The surface covered by this nanobody was a helix near the N-terminus of the glutaredoxin-like protein from Oenococcus oeni, together with the loops beside it. All the structures and binding effects described here were computed, and none was measured.

Target sequence: MLIKVYTDQSIQSVATKKCLSNHHVDFKEIKAIGNKKVFDYLRKVKAKMLPYVETENDSWSGYRPDRLRKMIENKS

Starting nanobody: QLQLVESGGGLVQAGGSMRLSCAASRNIDNYLVGWHRQAPGKQRELVAKIDGLRTDYADSVKGRFTISRDNTKNTVYLQMNSLKVEDTAVYYCAALDIMRQRIYWGQGTQVTVSS

Structure prediction before any mutation:
Amino acid sequence: MLIKVYTDQSIQSVATKKCLSNHHVDFKEIKAIGNKKVFDYLRKVKAKMLPYVETENDSWSGYRPDRLRKMIENKS
Amino acid sequence: QLQLVESGGGLVQAGGSMRLSCAASRNIDNYLVGWHRQAPGKQRELVAKIDGLRTDYADSVKGRFTISRDNTKNTVYLQMNSLKVEDTAVYYCAALDIMRQRIYWGQGTQVTVSS
């Protein structure tokens, strides 16, 4: 299962990464700051804010512990 | 419940200095604490954060701003030097509780830098 986390320096991005790491969930971090190609992609998919999380079947913007917990529980 | 109250904001001339305080209602030694800001028409952005002894700063404020804390007072500070008009924003304190999966936010304090 591939999980991508598009990040900035915000505490919300830190919270998202720490939640995944603390539950031993592998993810690919994609740093958006200073990356025009990533910014253009985020606009294309209408991401409302960072962090932006993509899974195989879902996506969301912001720190969403409800979404993260649900995804983590379904992986086991 | 953790409550955060920001203070110290106001009007300052460009080139001036100002110190913001974030007072917590309980011990925050084990929290990642930081300052974010939001200027009119812009998204909220990180300014500085502190986690134990580790500090991080946005590139736009490096060398001018310093984050620190006084654990005996449950307070985190942002010392802002060499202020620019571009630093004008509402500044928010935030604290991350990993175990509860929650970010606590203050209500914000306005900083206005005039030329």

Numbering runs sequentially along each chain, without an antibody scheme. The target's helix presented I11, Q12, V14, A15 and K18, with Q9, S10 and Y63 in nearby loops, and the nanobody met them with all three CDRs and part of its framework. Each step mutated the parent sequence, meaning the best design up to that point.

Step 1 made L96P in CDR3, where the leucine rested against target I11 and A15. Taken on its own, the mutation was predicted to disfavor binding strongly, and it was dropped. No reliable complex emerged. Proline probably both removed useful packing and constrained the loop's backbone.

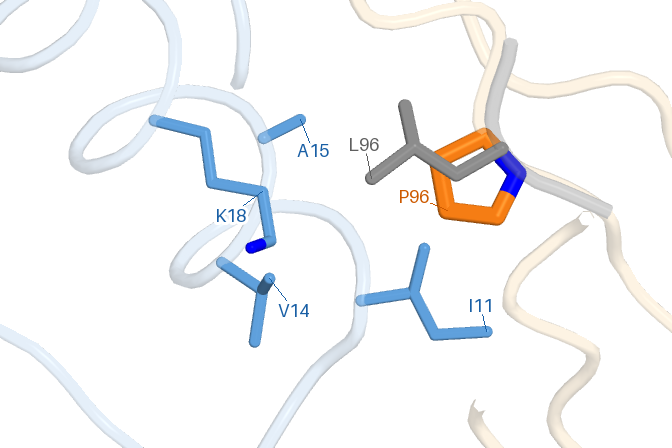
L96P laid onto the earlier pose, with the old side chain in gray, the new one in orange, and target I11, V14, A15 and K18 in blue. Only one of the repeated predictions is pictured each time, with dashes for its possible hydrogen bonds; the text follows the consensus of the predictions, so the two can differ.

Step 2, I98F, changed a CDR3 isoleucine that lay against target K18. Afterward the nanobody was predicted to hold the target more tightly, and this became the parent sequence. F98 kept the lysine contact, and binder Q101 gained one with target C19. A flat ring may have covered the aliphatic stem of the lysine better than isoleucine did.

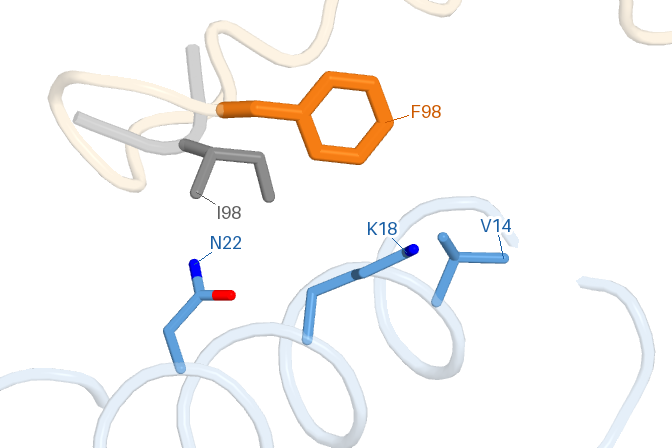
I98F beside target V14, K18 and N22.

Step 3 was L32Y+I103E. In CDR1, L32 touched target I11 and V14, while I103 in CDR3 sat among target I11, Q12, A15 and Y63. Relative to the parent sequence, predicted binding was far worse, with no trustworthy placement of the nanobody. Crowding by tyrosine or burial of a carboxylate could each have been responsible.

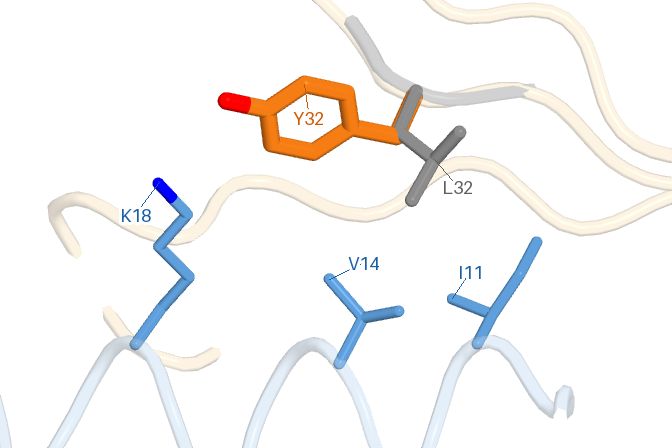
L32Y laid onto the earlier pose, near target I11, V14 and K18.

Step 4, L32Y+R102Q, paired the same tyrosine with a mutation of a CDR3 arginine that only grazed target Y63. This variant was expected to bind far less tightly than the parent sequence, and its position was again uncertain. Suspicion fell on the shared tyrosine, although it was never tested alone.

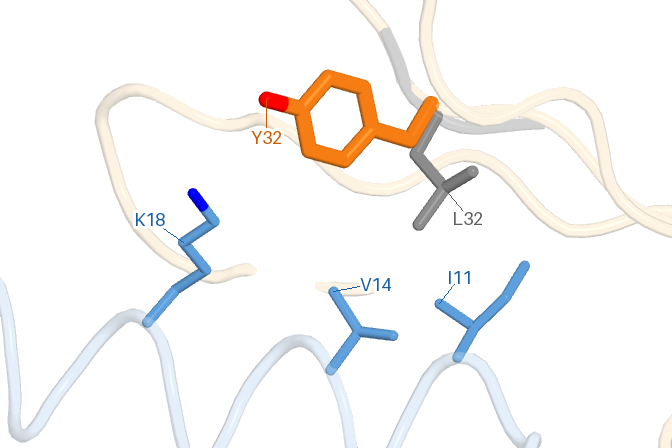
L32Y from this pair, overlaid on the earlier pose with target I11, V14 and K18.

In step 5, I103R replaced the isoleucine lying between the target's helix and Y63. By itself it appeared, in the model, to disfavor binding heavily and was discarded. There was no dependable structure to inspect, but a long, charged side chain seemed ill suited to that largely nonpolar patch.

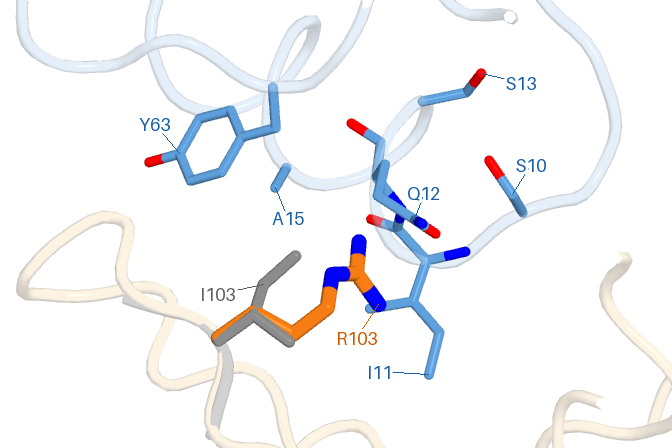
I103R laid onto the earlier pose, among target residues including I11, Q12, A15 and Y63.

Step 6, G34R+I103M, altered that isoleucine along with a CDR1 glycine that just brushed target I11. After both mutations, the predicted grip was far looser than that of the parent sequence, with no well-defined binding mode. Arginine may have lacked room, or methionine may have fitted poorly, and the two effects could not be separated.

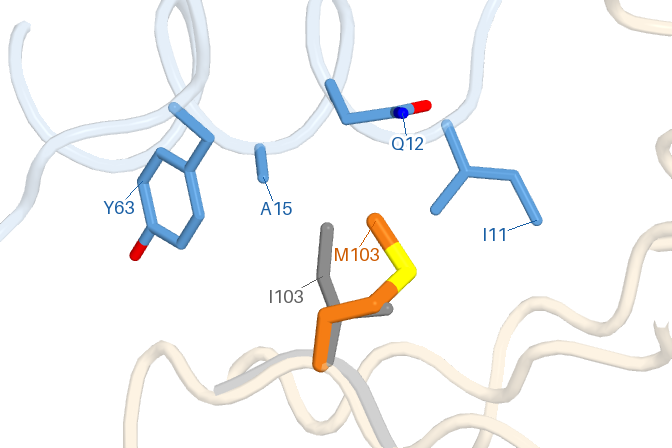
I103M overlaid on the earlier pose with target I11, Q12, A15 and Y63.

Step 7 made L32H, exchanging the leucine over target I11 and V14. Against the parent sequence, it was computed to bind far worse, and the nanobody could not be placed reliably. A polar ring was presumably a poor partner for two aliphatic side chains.

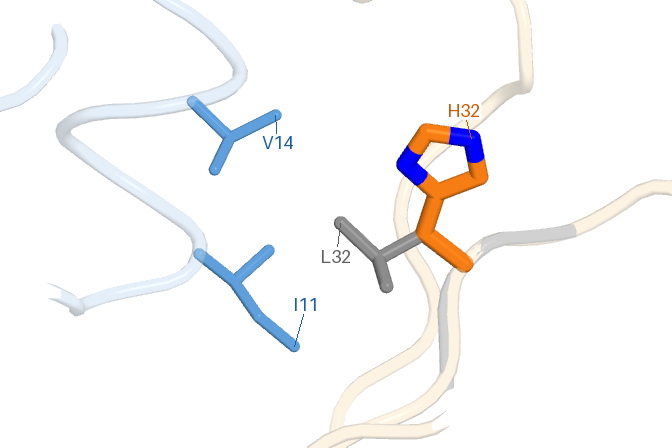
L32H laid onto the earlier pose, facing target I11 and V14.

Step 8, F98T, replaced the ring lying on target K18. The variant was expected to bind less tightly than the parent sequence, so F98 stayed. Threonine still reached the lysine but, being smaller and more polar, probably buried less of its stem.

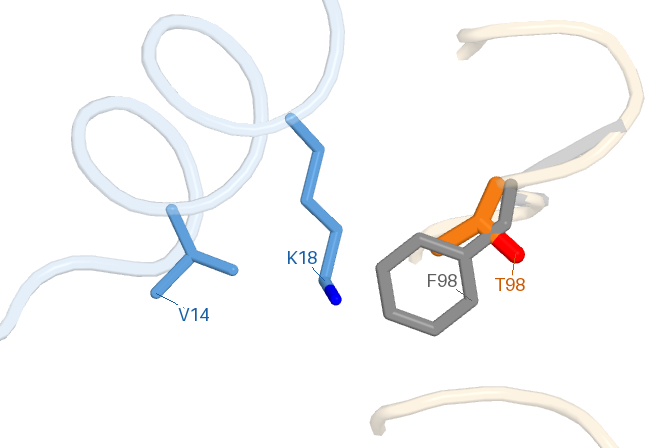
F98T with target V14 and K18.

Step 9 was D56Q in CDR2, where the aspartate hydrogen-bonded to target Q9. In isolation it appeared neutral for predicted binding and was not carried forward. Glutamine leaned against Q9 without the hydrogen bond, suggesting that the bond was worth little or that packing made up for it.

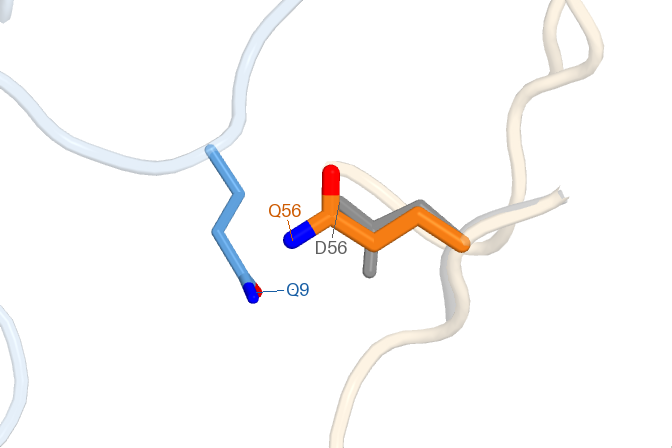
D56Q next to target Q9.

Step 10, D56S+F98W, changed the binder's partners for both target Q9 and target K18. With these mutations, the modelled hold was far weaker than that of the parent sequence, and no convincing complex formed. Since position 56 had tolerated glutamine, an oversized tryptophan was a plausible cause, but serine could not be cleared.

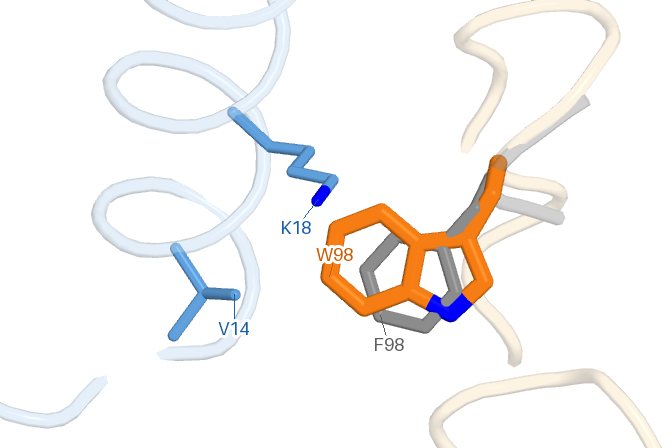
F98W near target V14 and K18.

Step 11 made D29S+Y31F, at two CDR1 positions with no consistent contact with the target. Relative to the parent sequence, the pair was predicted to bind better, and both were kept. Neither new residue settled against the target either, so the contacts did not explain the gain, and neither mutation could be credited alone.

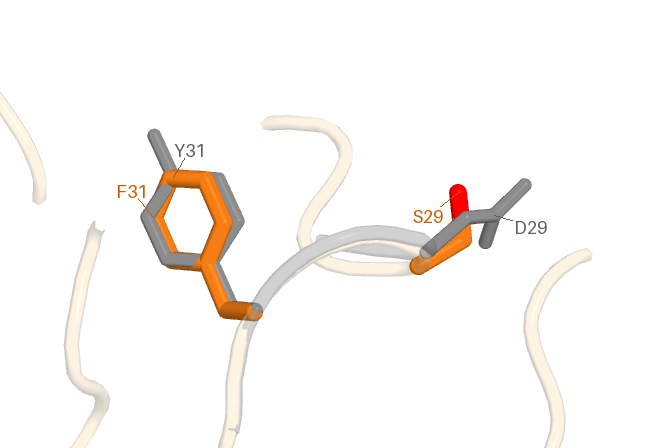
D29S+Y31F, with no target residue close enough to be drawn.

In step 12, L96M changed the leucine resting on target I11 and A15. This variant was expected to bind less tightly than the new parent sequence and was set aside. Methionine touched target A15 and Y63 but left I11. Elsewhere, binder D56 lost its hydrogen bond to target Q9, while binder Q101 and I103 parted from target C19 and A15, respectively. The flexible side chain may have shifted the seating of the whole nanobody.

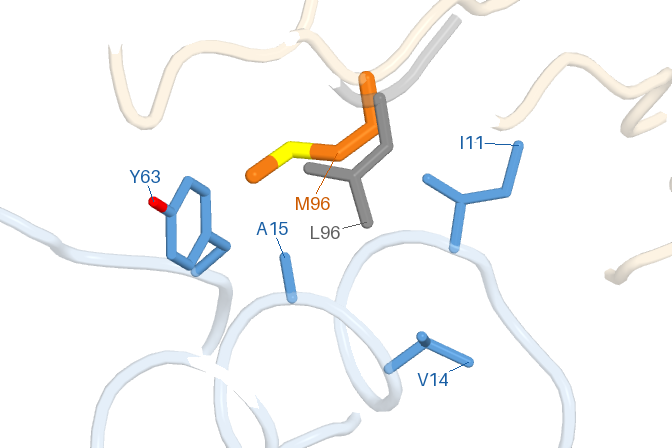
L96M among target I11, V14, A15 and Y63.

Step 13 tried L96F at the same leucine, over target I11 and A15. Taken alone, it was predicted to favor binding, and it joined the parent sequence. The ring lay against target A15 and K18. Because it too had left I11, that loss alone was unlikely to explain the methionine result; a broad, rigid side chain probably matched this face of the helix better.

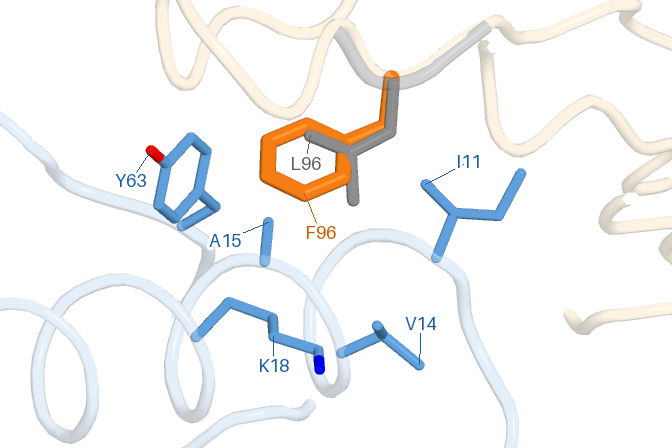
L96F with target I11, V14, A15, K18 and Y63.

Step 14, I103P, returned to the isoleucine contacting target I11, Q12, A15 and Y63. Afterward the nanobody was predicted to hold on far more loosely than the parent sequence, with no settled orientation. Proline added no charge, so this position likely also depended on side-chain shape or backbone geometry.

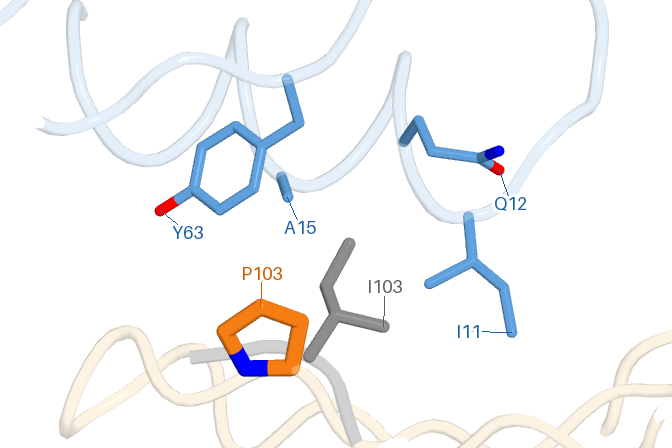
I103P laid onto the earlier pose, beside target I11, Q12, A15 and Y63.

Step 15, L32I, swapped the leucine on target I11 and V14 for its isomer. Compared with the parent sequence, computed binding was worse, and leucine stayed. Isoleucine kept target I11 but traded V14 for K18. Binder K49, F96 and F98 picked up target I11, Y63 and N22, respectively, while the backbone hydrogen bond from binder Y57 to target Q9 disappeared, as did the contact of binder Q101 with target C19. Branching nearer the backbone may have nudged the interface into a poorer fit despite the new contacts.

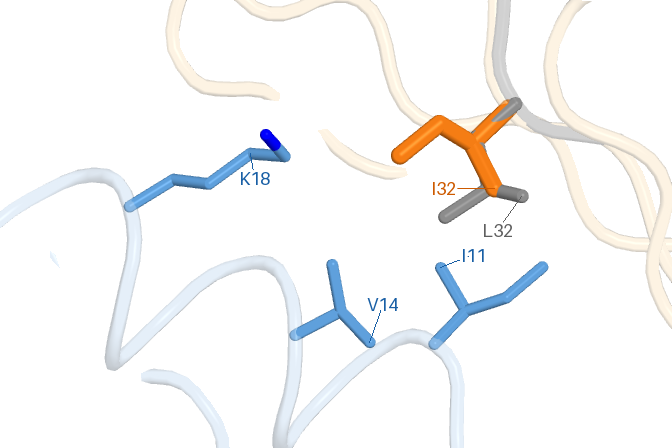
L32I against target I11, V14 and K18.

Step 16 made G34E at the glycine that lightly touched target I11. The variant was expected to bind far less tightly than the parent sequence and was rejected. It gave no credible complex, probably because there was little room beside I11 for a sizeable charged side chain.

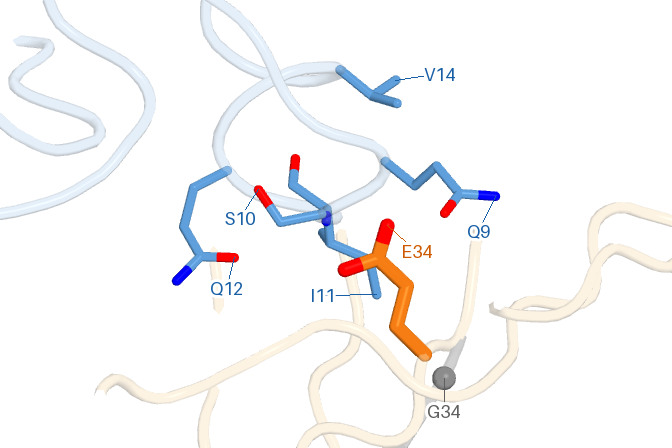
G34E overlaid on the earlier pose with target Q9, S10, I11, Q12 and V14.

The best design overall carried D29S+Y31F+L96F+I98F. It was predicted to bind far better than the starting nanobody, and its interface was modelled with confidence.

Final nanobody: QLQLVESGGGLVQAGGSMRLSCAASRNISNFLVGWHRQAPGKQRELVAKIDGLRTDYADSVKGRFTISRDNTKNTVYLQMNSLKVEDTAVYYCAAFDFMRQRIYWGQGTQVTVSS

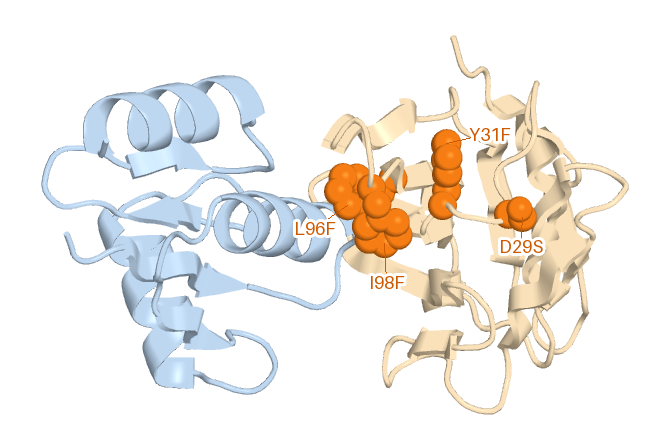
The whole final complex, with the target in pale blue, the nanobody in pale orange and the side chains that differ from the start as orange spheres.

What the predictions favored on this target was a closely fitted, nonpolar cover for its helix. On the binder, that meant leucine at 32 over target I11 and V14, isoleucine at 103 against target I11, Q12, A15 and Y63, and glycine retained at 34. Phenylalanine was the best residue tried at both 96 and 98, where the two rings shared target K18. Binder S29 and F31 were favored as a pair, for reasons the contacts left open.

Around that core, binder L46 lay on target Q9 and S10, and binder W105 on target Q12. Hydrogen bonds ran from binder H36 to target I11 and Q12, from binder K49, D56 and Y57 to target Q9, from binder Q43 to target K48, and from the backbone of binder Q101 to target Y63. Of these binder positions only 56 was varied, and it accepted glutamine.

The predictions argued against proline at 96 or 103, charged residues at 34 or 103, methionine at 96, a small polar residue at 98, and histidine or even isoleucine at 32. Tyrosine at 32, tryptophan at 98 and methionine at 103 also deserved caution, though each was seen only alongside another mutation.